# Substitutions Across a Three-Helix Binder Interface on a Gamma-Glutamylcyclotransferase Family Protein

## The covered surface

The surface covered by the binder centres on a loop of the target, Gly94 to Tyr99, in which Thr97 and Phe98 are prominent. Acidic Glu91 and aromatic Phe92 lie beside it on a helix. Around them are basic Arg124, Lys152 and Arg153, and a greasy patch that includes Phe63, Trp125 and Leu129. The target is a gamma-glutamylcyclotransferase family protein from Spirurina.

Target sequence: MTNNTKVKMARMALVFVYGTLKRGEPNASIMADLITGMHRFVGTGKTINTYPLIIASEYNIPFCLDKPGIGNRINGELYEIDEQKLEVLDEFEGHPTFYRRQSQEVEMDHNGTIVTAWIYMLPRWTPSLLQGSSDYLETYNSNGPHNRPYIKRLESTIH

The binder is a 65-residue minibinder with three helices. Helix 2 and helix 3 supply most of the contacts, and helix 1 adds Asp7. This starting design is the first parent sequence.

Starting binder sequence: DEEDESDEEEMREMMEYLQQLLALFENGEMSLDEVEDEVIEAAYNIPDDLRREFFKAFRELLRRR

The predicted pose of the binder on its target:
């Protein structure tokens, strides 16, 4: 306690995740890994704005497209994370070249409180992404009714 | 084993692709935005763990120009 508990200027951020980083989804361990930083599950919520959330590519990856006003309000999970974890997520998401995190409003499910959180969204995409994609989703689960389960690796060279 | 060597060969091909794009950028034939669009297009069909290495390599090659 008196161990020089100096004022820490720790930067904590809220992040909203809608895809494979959610609890029970294929990449949840990246969020949960205690070695790569701190995280705290805050609750579930949905975006205030609507966005296209699709499953696309041969790996069945969920993409939230930065085209507000199209698609649905997106369901997801809110986490409080430290700067170390934010850097890990940025690297995993290929920020800022691939996904770009943006500050967006989220309505929390349990009490209706509106908070501001980072969301990793695809800021631009080529037409090829949309060919063969799913319909617009409200909620992503890898094993959802879309029959497009997440694929970690294709056996491209297995033979 | 052979499957691991195939992943290494895929990463080698990705590196050659990135170097070709950056050469076009350095020659003035592509803008940085155009290079980034090509990199994004390629990334759609790269598995998550290789995609991380792909973007790391892209970032490193940009620093060295």
């Amino acid at each position: 306690m008196t161990n020089n508990t100096k004022v820490k200027m720790a930067r904590m951020a809220l992040v909203f995740v809608y895809g494979t980083l959610k609890r029970g989804e294929p990449n949840a361990s990246i969020m949960a890994d205690l070695i790569t930083g701190m995280h705290r599950f805050v609750g579930t919520g949905k975006t205030i704005n609507t966005y296209p959330l699709i499953i696309a590519s041969e790996y069945n990856i969920p993409f939230c497209l930065d085209k507000p006003g199209i698609g649905n309000r997106i369901n997801g999970e809110l986490y409080e994370i430290d700067e170390q974890k934010l850097e890990v997520l940025d690297e995993f998401e290929g920020h800022p070249t691939f996904y770009r995190r943006q500050s967006q409003e989220v309505e929390m499910d349990h009490n209706g409180t509106i908070v501001t959180a980072w969301i990793y969204m695809l800021p631009r995409w080529t037409p090829s992404l949309l060919q063969g994609s799913s319909d617009y989703l409200e909620t992503y689960n890898s094993n959802g009714p879309h029959n497009r389960p997440y694929i970690k690796r294709l056996e491209s060279t297995i033979h | 084993d052979e499957e691991d060597e195939s992943d290494e060969e895929e990463m080698r091909e990705m590196m050659e692709y990135l170097q070709q794009l950056l050469a076009l950028f350095e020659n003035g034939e592509m803008s940085l935005d155009e290079v980034e669009d090509e990199v994004i297009e390629a990334a759609y069909n790269i598995p998550d763990d290789l995609r991380r290495e792909f973007f790391k390599a892209f970032r490193e090659l940009l620093r060295r120009r």

Every structure here is modelled, and every effect on binding comes from a prediction model's scoring of the interface, not from measurement.

## The end of helix 2 and the face of helix 3

Asn45 sits at the end of helix 2, where its side chain hydrogen-bonds to the backbone of target Glu58. The N45L mutant scores below the parent sequence, which is retained. Leu45 only grazes target Tyr59, and the neighbouring binder residue Tyr44 loses its backbone hydrogen bond to target Ser57. A likely reason is that leucine, being nonpolar, cannot replace the lost hydrogen bond.

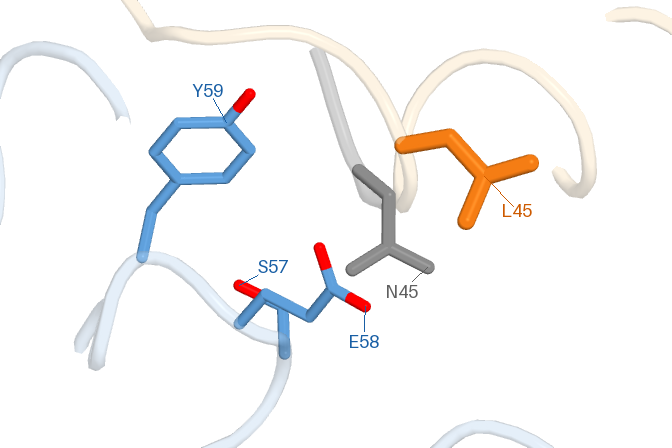
Close-up of N45L, with the old side chain in gray, the new one in orange, and target residues Ser57, Glu58 and Tyr59 in blue. The close-ups each come from a single predicted structure, whose polar contacts are dashed; the text follows the consensus of the predictions, so the two can differ.

On helix 3, Arg52 lies against target Glu91 and Phe92, while Phe55 meets Gly94, Thr97 and Phe98. The mutant carrying R52A and F55I scores above the parent sequence, and both substitutions are carried forward. Ala52 keeps only the Phe92 contact, whereas Ile55 keeps all of its predecessor's. Nearby, Phe58 now reaches Thr97, and Arg59 hydrogen-bonds to the backbone of His95. Perhaps the smaller side chains let helix 3 fit more closely, though the pair cannot be separated.

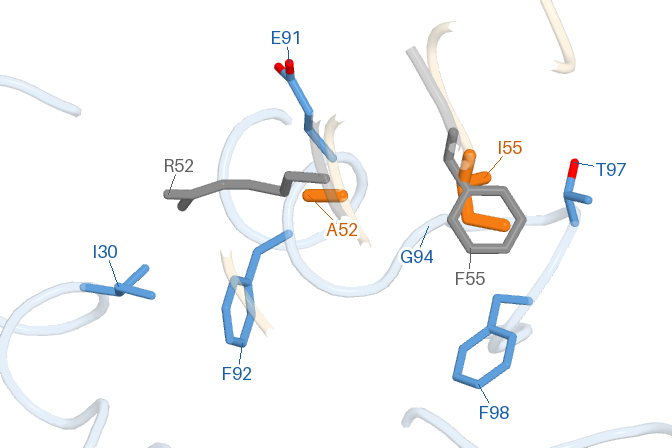
Close-up of R52A and F55I, with target residues Glu91, Phe92, Gly94, Thr97 and Phe98.

Asp48 begins helix 3 and hydrogen-bonds to target Asn27 and Tyr150. Combining D48N with A52I gives a mutant that scores below the parent sequence, so neither substitution is kept. Asn48 retains contact with Phe92 but loses both hydrogen bonds, and Ile52 still touches Phe92. The loss of aspartate's negative charge may contribute, but the larger residue at 52 is not excluded as a cause.

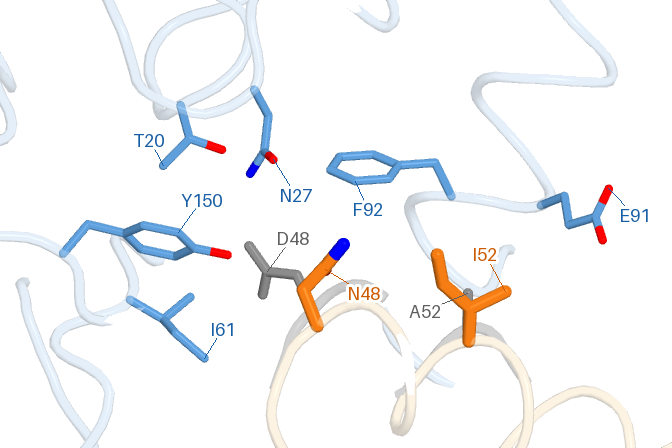
Close-up of D48N and A52I, with target residues Asn27, Glu91, Phe92 and Tyr150.

## The Arg124 contact and the middle of helix 3

Glu36, on helix 2, forms a salt bridge with target Arg124. The E36D mutant scores level with the parent sequence, which stays in place. Asp36 merely brushes Arg124, and the backbone hydrogen bond from binder Asp33 to the same arginine disappears. Aspartate is shorter but still negative, which may be why so little changes.

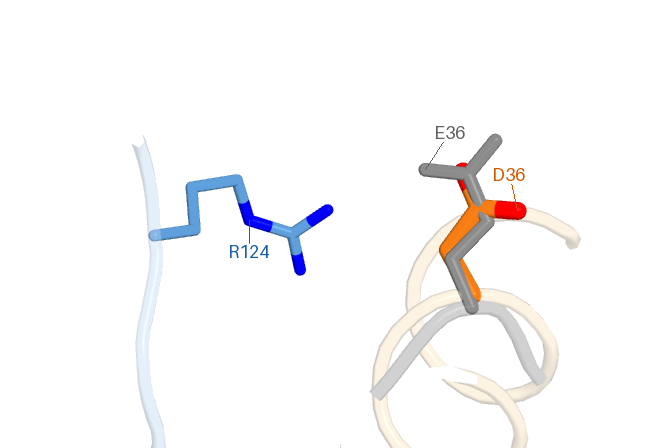
Close-up of E36D, with target residue Arg124.

Leu50 and Ala52 share helix 3, the first near target Arg153 and the second against Phe92. With L50F and A52S together, the mutant scores far below the parent sequence and is set aside. Phe50 actually makes firmer contact with Arg153, and Ser52 stays on Phe92. Elsewhere, Arg59 loses its contact with Thr97 and Asp33 its hydrogen bond to Arg124. These changes do not explain so large a drop, and the two substitutions are not resolved.

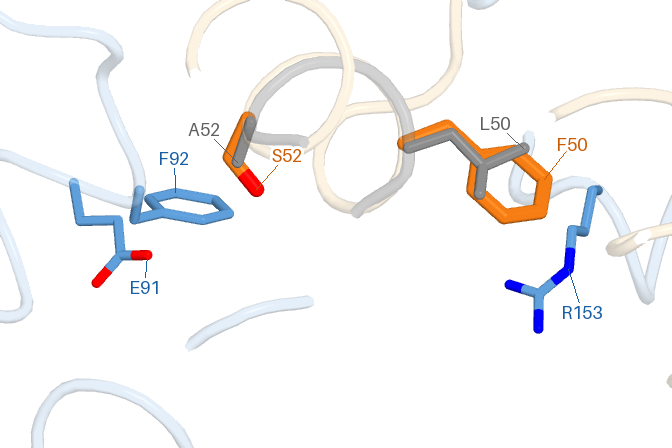
Close-up of L50F and A52S, with target residues Glu91, Phe92 and Arg153.

## The turn between helices 2 and 3

At position 45, asparagine now rests against target Glu58. The N45K mutant scores above the parent sequence and replaces it. The contacts alone do not account for this: Lys45 just reaches Tyr59, and Tyr44 loses its backbone hydrogen bond to Ser57. One possible inference is that lysine's positive charge suits the neighbourhood of acidic Glu58.

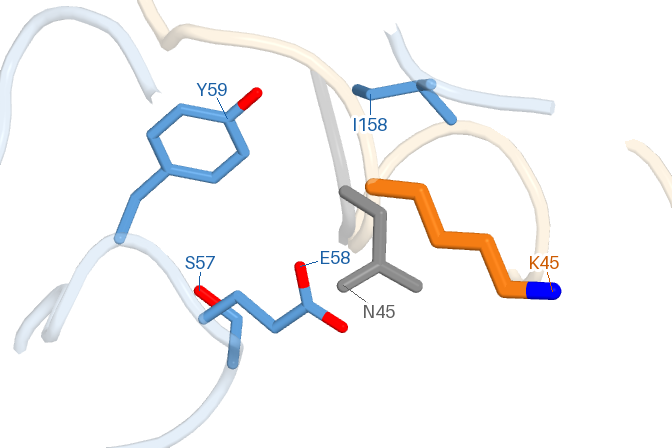
Close-up of N45K, with target residues Ser57, Glu58, Tyr59 and Ile158.

Pro47 lies in the turn against target Tyr59 and Arg153, and Asp49, just inside helix 3, forms a salt bridge with Arg153. The mutant with P47M and D49W scores far below the parent sequence, which is kept. The model no longer places the binder with confidence, so no new contacts can be read. Tryptophan cannot supply the negative charge that pairs with Arg153, a plausible part of the loss, but the share due to P47M is unknown.

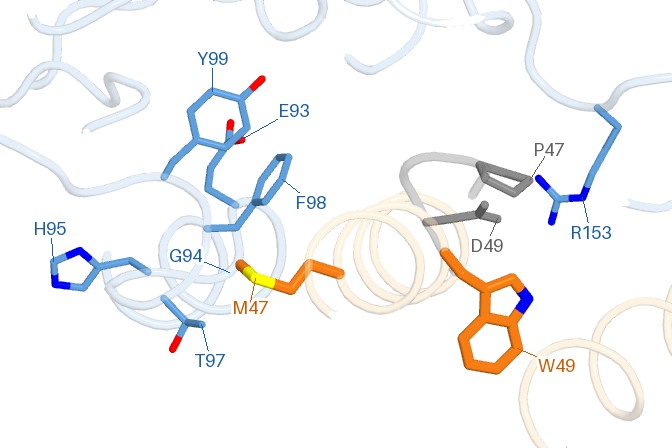
Close-up of P47M and D49W, laid onto the earlier design's pose, with target residues Tyr99 and Arg153 among those drawn.

## The greasy patch, the His95 backbone and Arg153

Tyr44 contacts target Phe98 and Leu129 and hydrogen-bonds to the backbone of Thr126; across the interface, Arg59 hydrogen-bonds to the backbone of His95. Paired, Y44R and R59H yield a mutant that scores far below the parent sequence, and both are dropped. No reliable placement emerges from the model. A charged arginine is probably a poor match for the greasy surroundings of position 44, although R59H may be equally responsible.

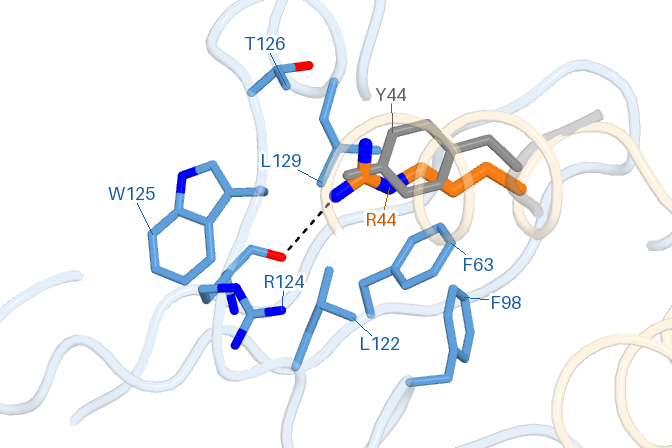
Close-up of Y44R, with target residues Phe63, Phe98, Trp125, Thr126 and Leu129.

Arg59 is also replaced on its own. The R59L mutant scores far below the parent sequence, so arginine remains. Leu59 has only a slight contact with target Thr97, and the hydrogen bond to the His95 backbone is gone. Leucine's side chain has no polar group with which to restore it, the likeliest reason for the fall.

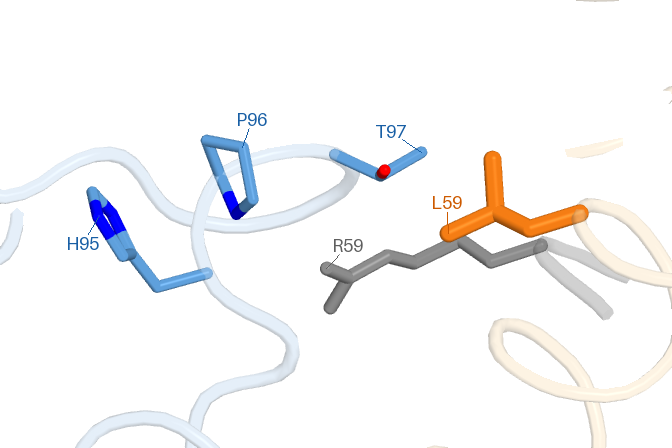
Close-up of R59L, with target residues His95, Pro96 and Thr97.

Asp7 is helix 1's contact with the target, a salt bridge to Arg153. The D7S mutant scores below the parent sequence and is not adopted. Ser7 scarcely meets Arg153. Serine is uncharged and cannot form the salt bridge, which probably explains the result.

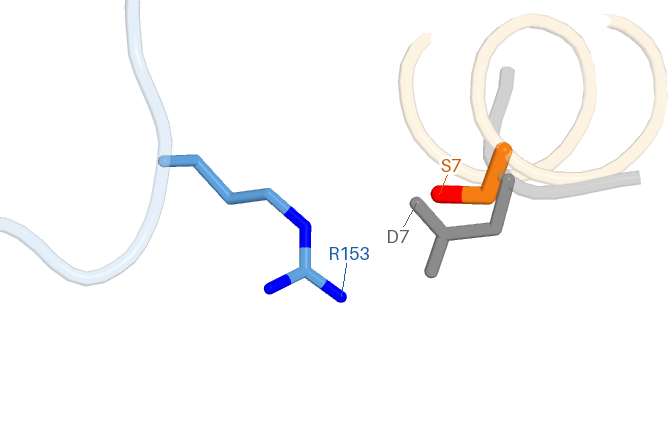
Close-up of D7S, with target residue Arg153.

Returning to the greasy patch, Tyr44 is changed along with Ile46, a turn residue that only skims target Tyr59. The Y44L and I46L mutant scores above the parent sequence and takes its place. Leu44 gives up the hydrogen bond to Thr126 but now contacts Phe63, Phe98, Trp125 and Leu129; Leu46 lightly touches Tyr59 and Ile61. Binder Arg51 also gains hydrogen bonds to the backbones of Phe92 and Glu93, while Glu41 loses those to Thr126 and Ser128. Leucine's nonpolar side chain plausibly suits this patch, but I46L may share the credit.

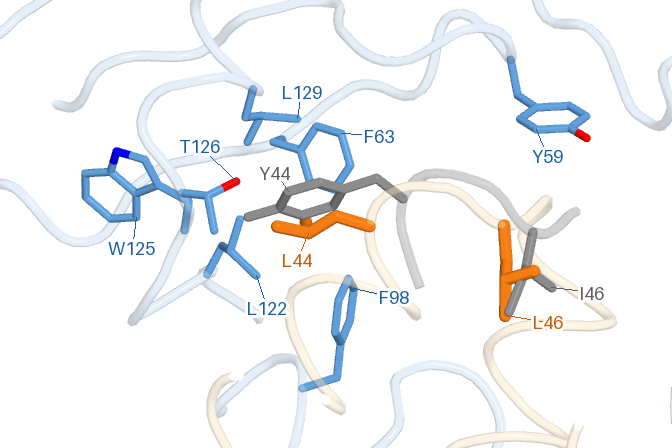
Close-up of Y44L and I46L, with target residues Tyr59, Phe63, Phe98, Trp125 and Leu129.

## Helix 2 in the new setting

Glu36 is revisited in the new parent sequence, where it still pairs with target Arg124. Here the E36D mutant again scores about level, and glutamate stays. Asp36 makes only marginal contact with Arg124. As before, the retained negative charge may compensate for the shorter reach.

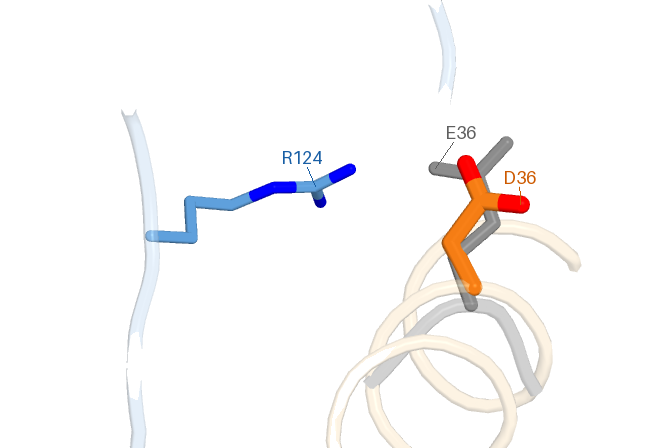
Close-up of E36D in the newer parent sequence, with target residue Arg124.

Ser6, on helix 1, has no steady target contact, while Ile40, on helix 2, lies against target Thr97 and Phe98. The mutant joining S6L to I40V scores about the same as the parent sequence, which is unchanged. Leu6 gains contact with Ile158; Val40 keeps Phe98 and exchanges Thr97 for Arg124. Valine is slightly smaller but equally nonpolar, consistent with a small effect.

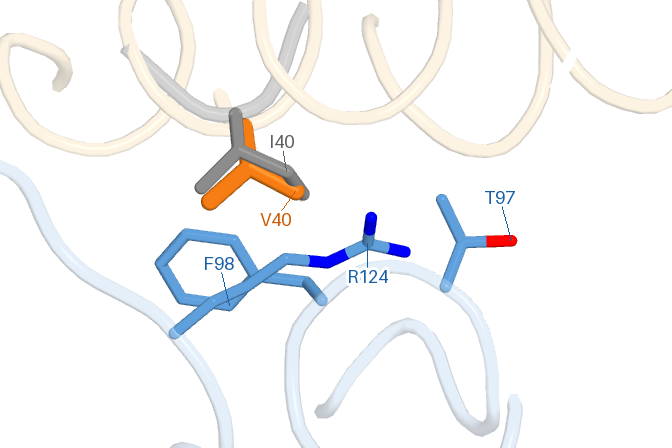
Close-up of I40V, with target residues Thr97, Phe98 and Arg124.

Ala43 touches target Phe98 from helix 2, and Phe58 touches Thr97 from helix 3. When A43R and F58G are introduced together, the mutant scores far below the parent sequence and is rejected. The modelled pose is too uncertain to show replacement contacts. Arginine is much bulkier than alanine, and glycine has no side chain to replace phenylalanine's; either could be at fault.

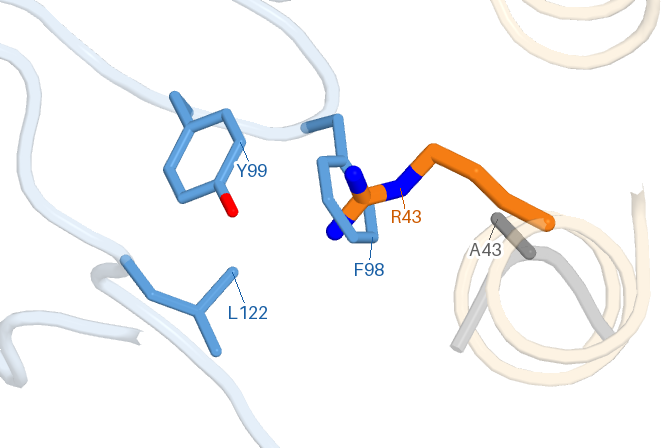
Close-up of A43R, laid onto the earlier design's pose, with target residues Phe98, Tyr99 and Leu122.

## The turn and helix 3 together

Lys45 lightly touches target Tyr59, and Leu50 sits against Arg153. The mutant bearing K45Y and L50F scores below the parent sequence, so lysine and leucine remain. Tyr45 gains hydrogen bonds to Ser128 and the backbone of Leu129, but Phe50 loses most of its contact with Arg153. Ile40 also leaves Thr97, and Leu44 leaves Phe63. Two bulky rings may disturb the surrounding fit more than the new bonds repay, with neither substitution isolated.

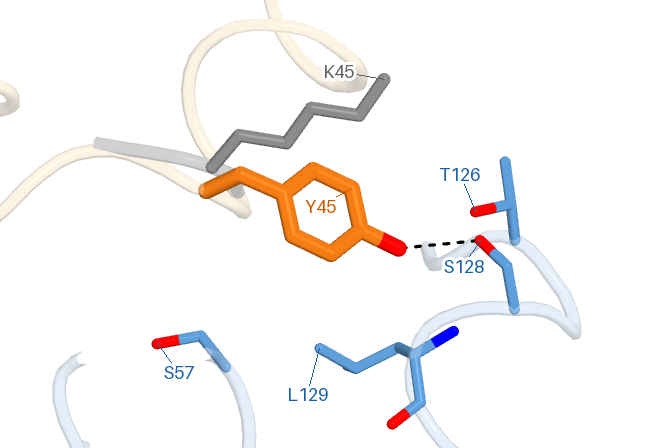
Close-up of K45Y, with target residues Ser57, Thr126, Ser128 and Leu129.

Pro47 contacts target Tyr59 and Arg153, while Arg59 holds the His95 backbone and touches Thr97. With P47T and R59K, the mutant scores level with the parent sequence, which is retained. Thr47 meets Tyr59 and Lys152, and Lys59 keeps the hydrogen bond to His95 but not the Thr97 contact. Asp49 switches its salt bridge from Arg153 to Lys152. Lysine's preserved positive charge and hydrogen bond may explain the tolerance at 59.

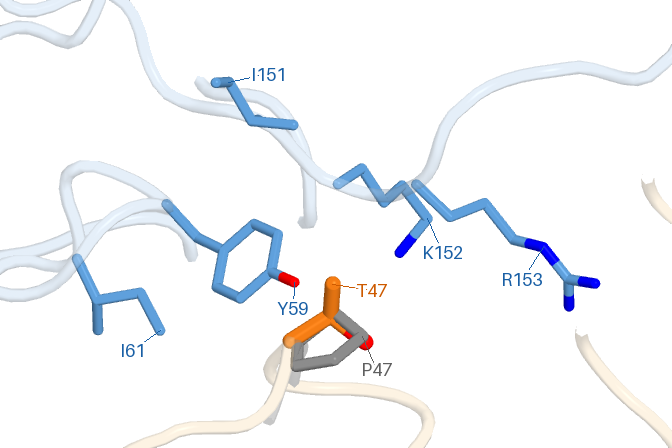
Close-up of P47T, with target residues Tyr59, Lys152 and Arg153.

The best-scoring sequence is therefore the parent carrying R52A, F55I, N45K, Y44L and I46L. It scores far above the starting design, with a confidently modelled interface.

Final binder sequence: DEEDESDEEEMREMMEYLQQLLALFENGEMSLDEVEDEVIEAALKLPDDLRAEFIKAFRELLRRR

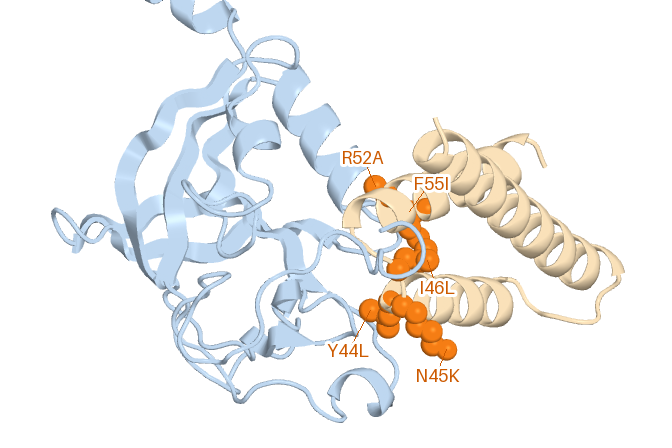
The whole final complex, with the target in pale blue, the binder in pale orange, and side chains that differ from the start as orange spheres.

## What this target wants from a binder

The predictions favor a nonpolar core around target Phe98. Leucine at 44 and isoleucine at 55 do well, though each arrives with a partner; valine is tolerated at 40 in a paired mutant. Small alanines at 43 and 52 belong to the best sequence, but their replacements are never tested alone.

Around this core, the predictions favor matched charge. Asp7 opposite Arg153 has the clearest support, since serine alone scores lower. Asp48 and Asp49 also appear worth keeping, with less certainty because their substitutions are paired. At 36, either acid serves opposite Arg124.

Arg59 should keep a side chain able to hydrogen-bond to the His95 backbone: leucine alone is strongly disfavored, while lysine is tolerated alongside P47T. At 45, lysine is favored over asparagine, and leucine is disfavored; tyrosine fares poorly only in a paired test. Phenylalanine at 50 is best avoided provisionally, as both mutants containing it score lower. The broader caution is that added contacts do not guarantee a better predicted interface.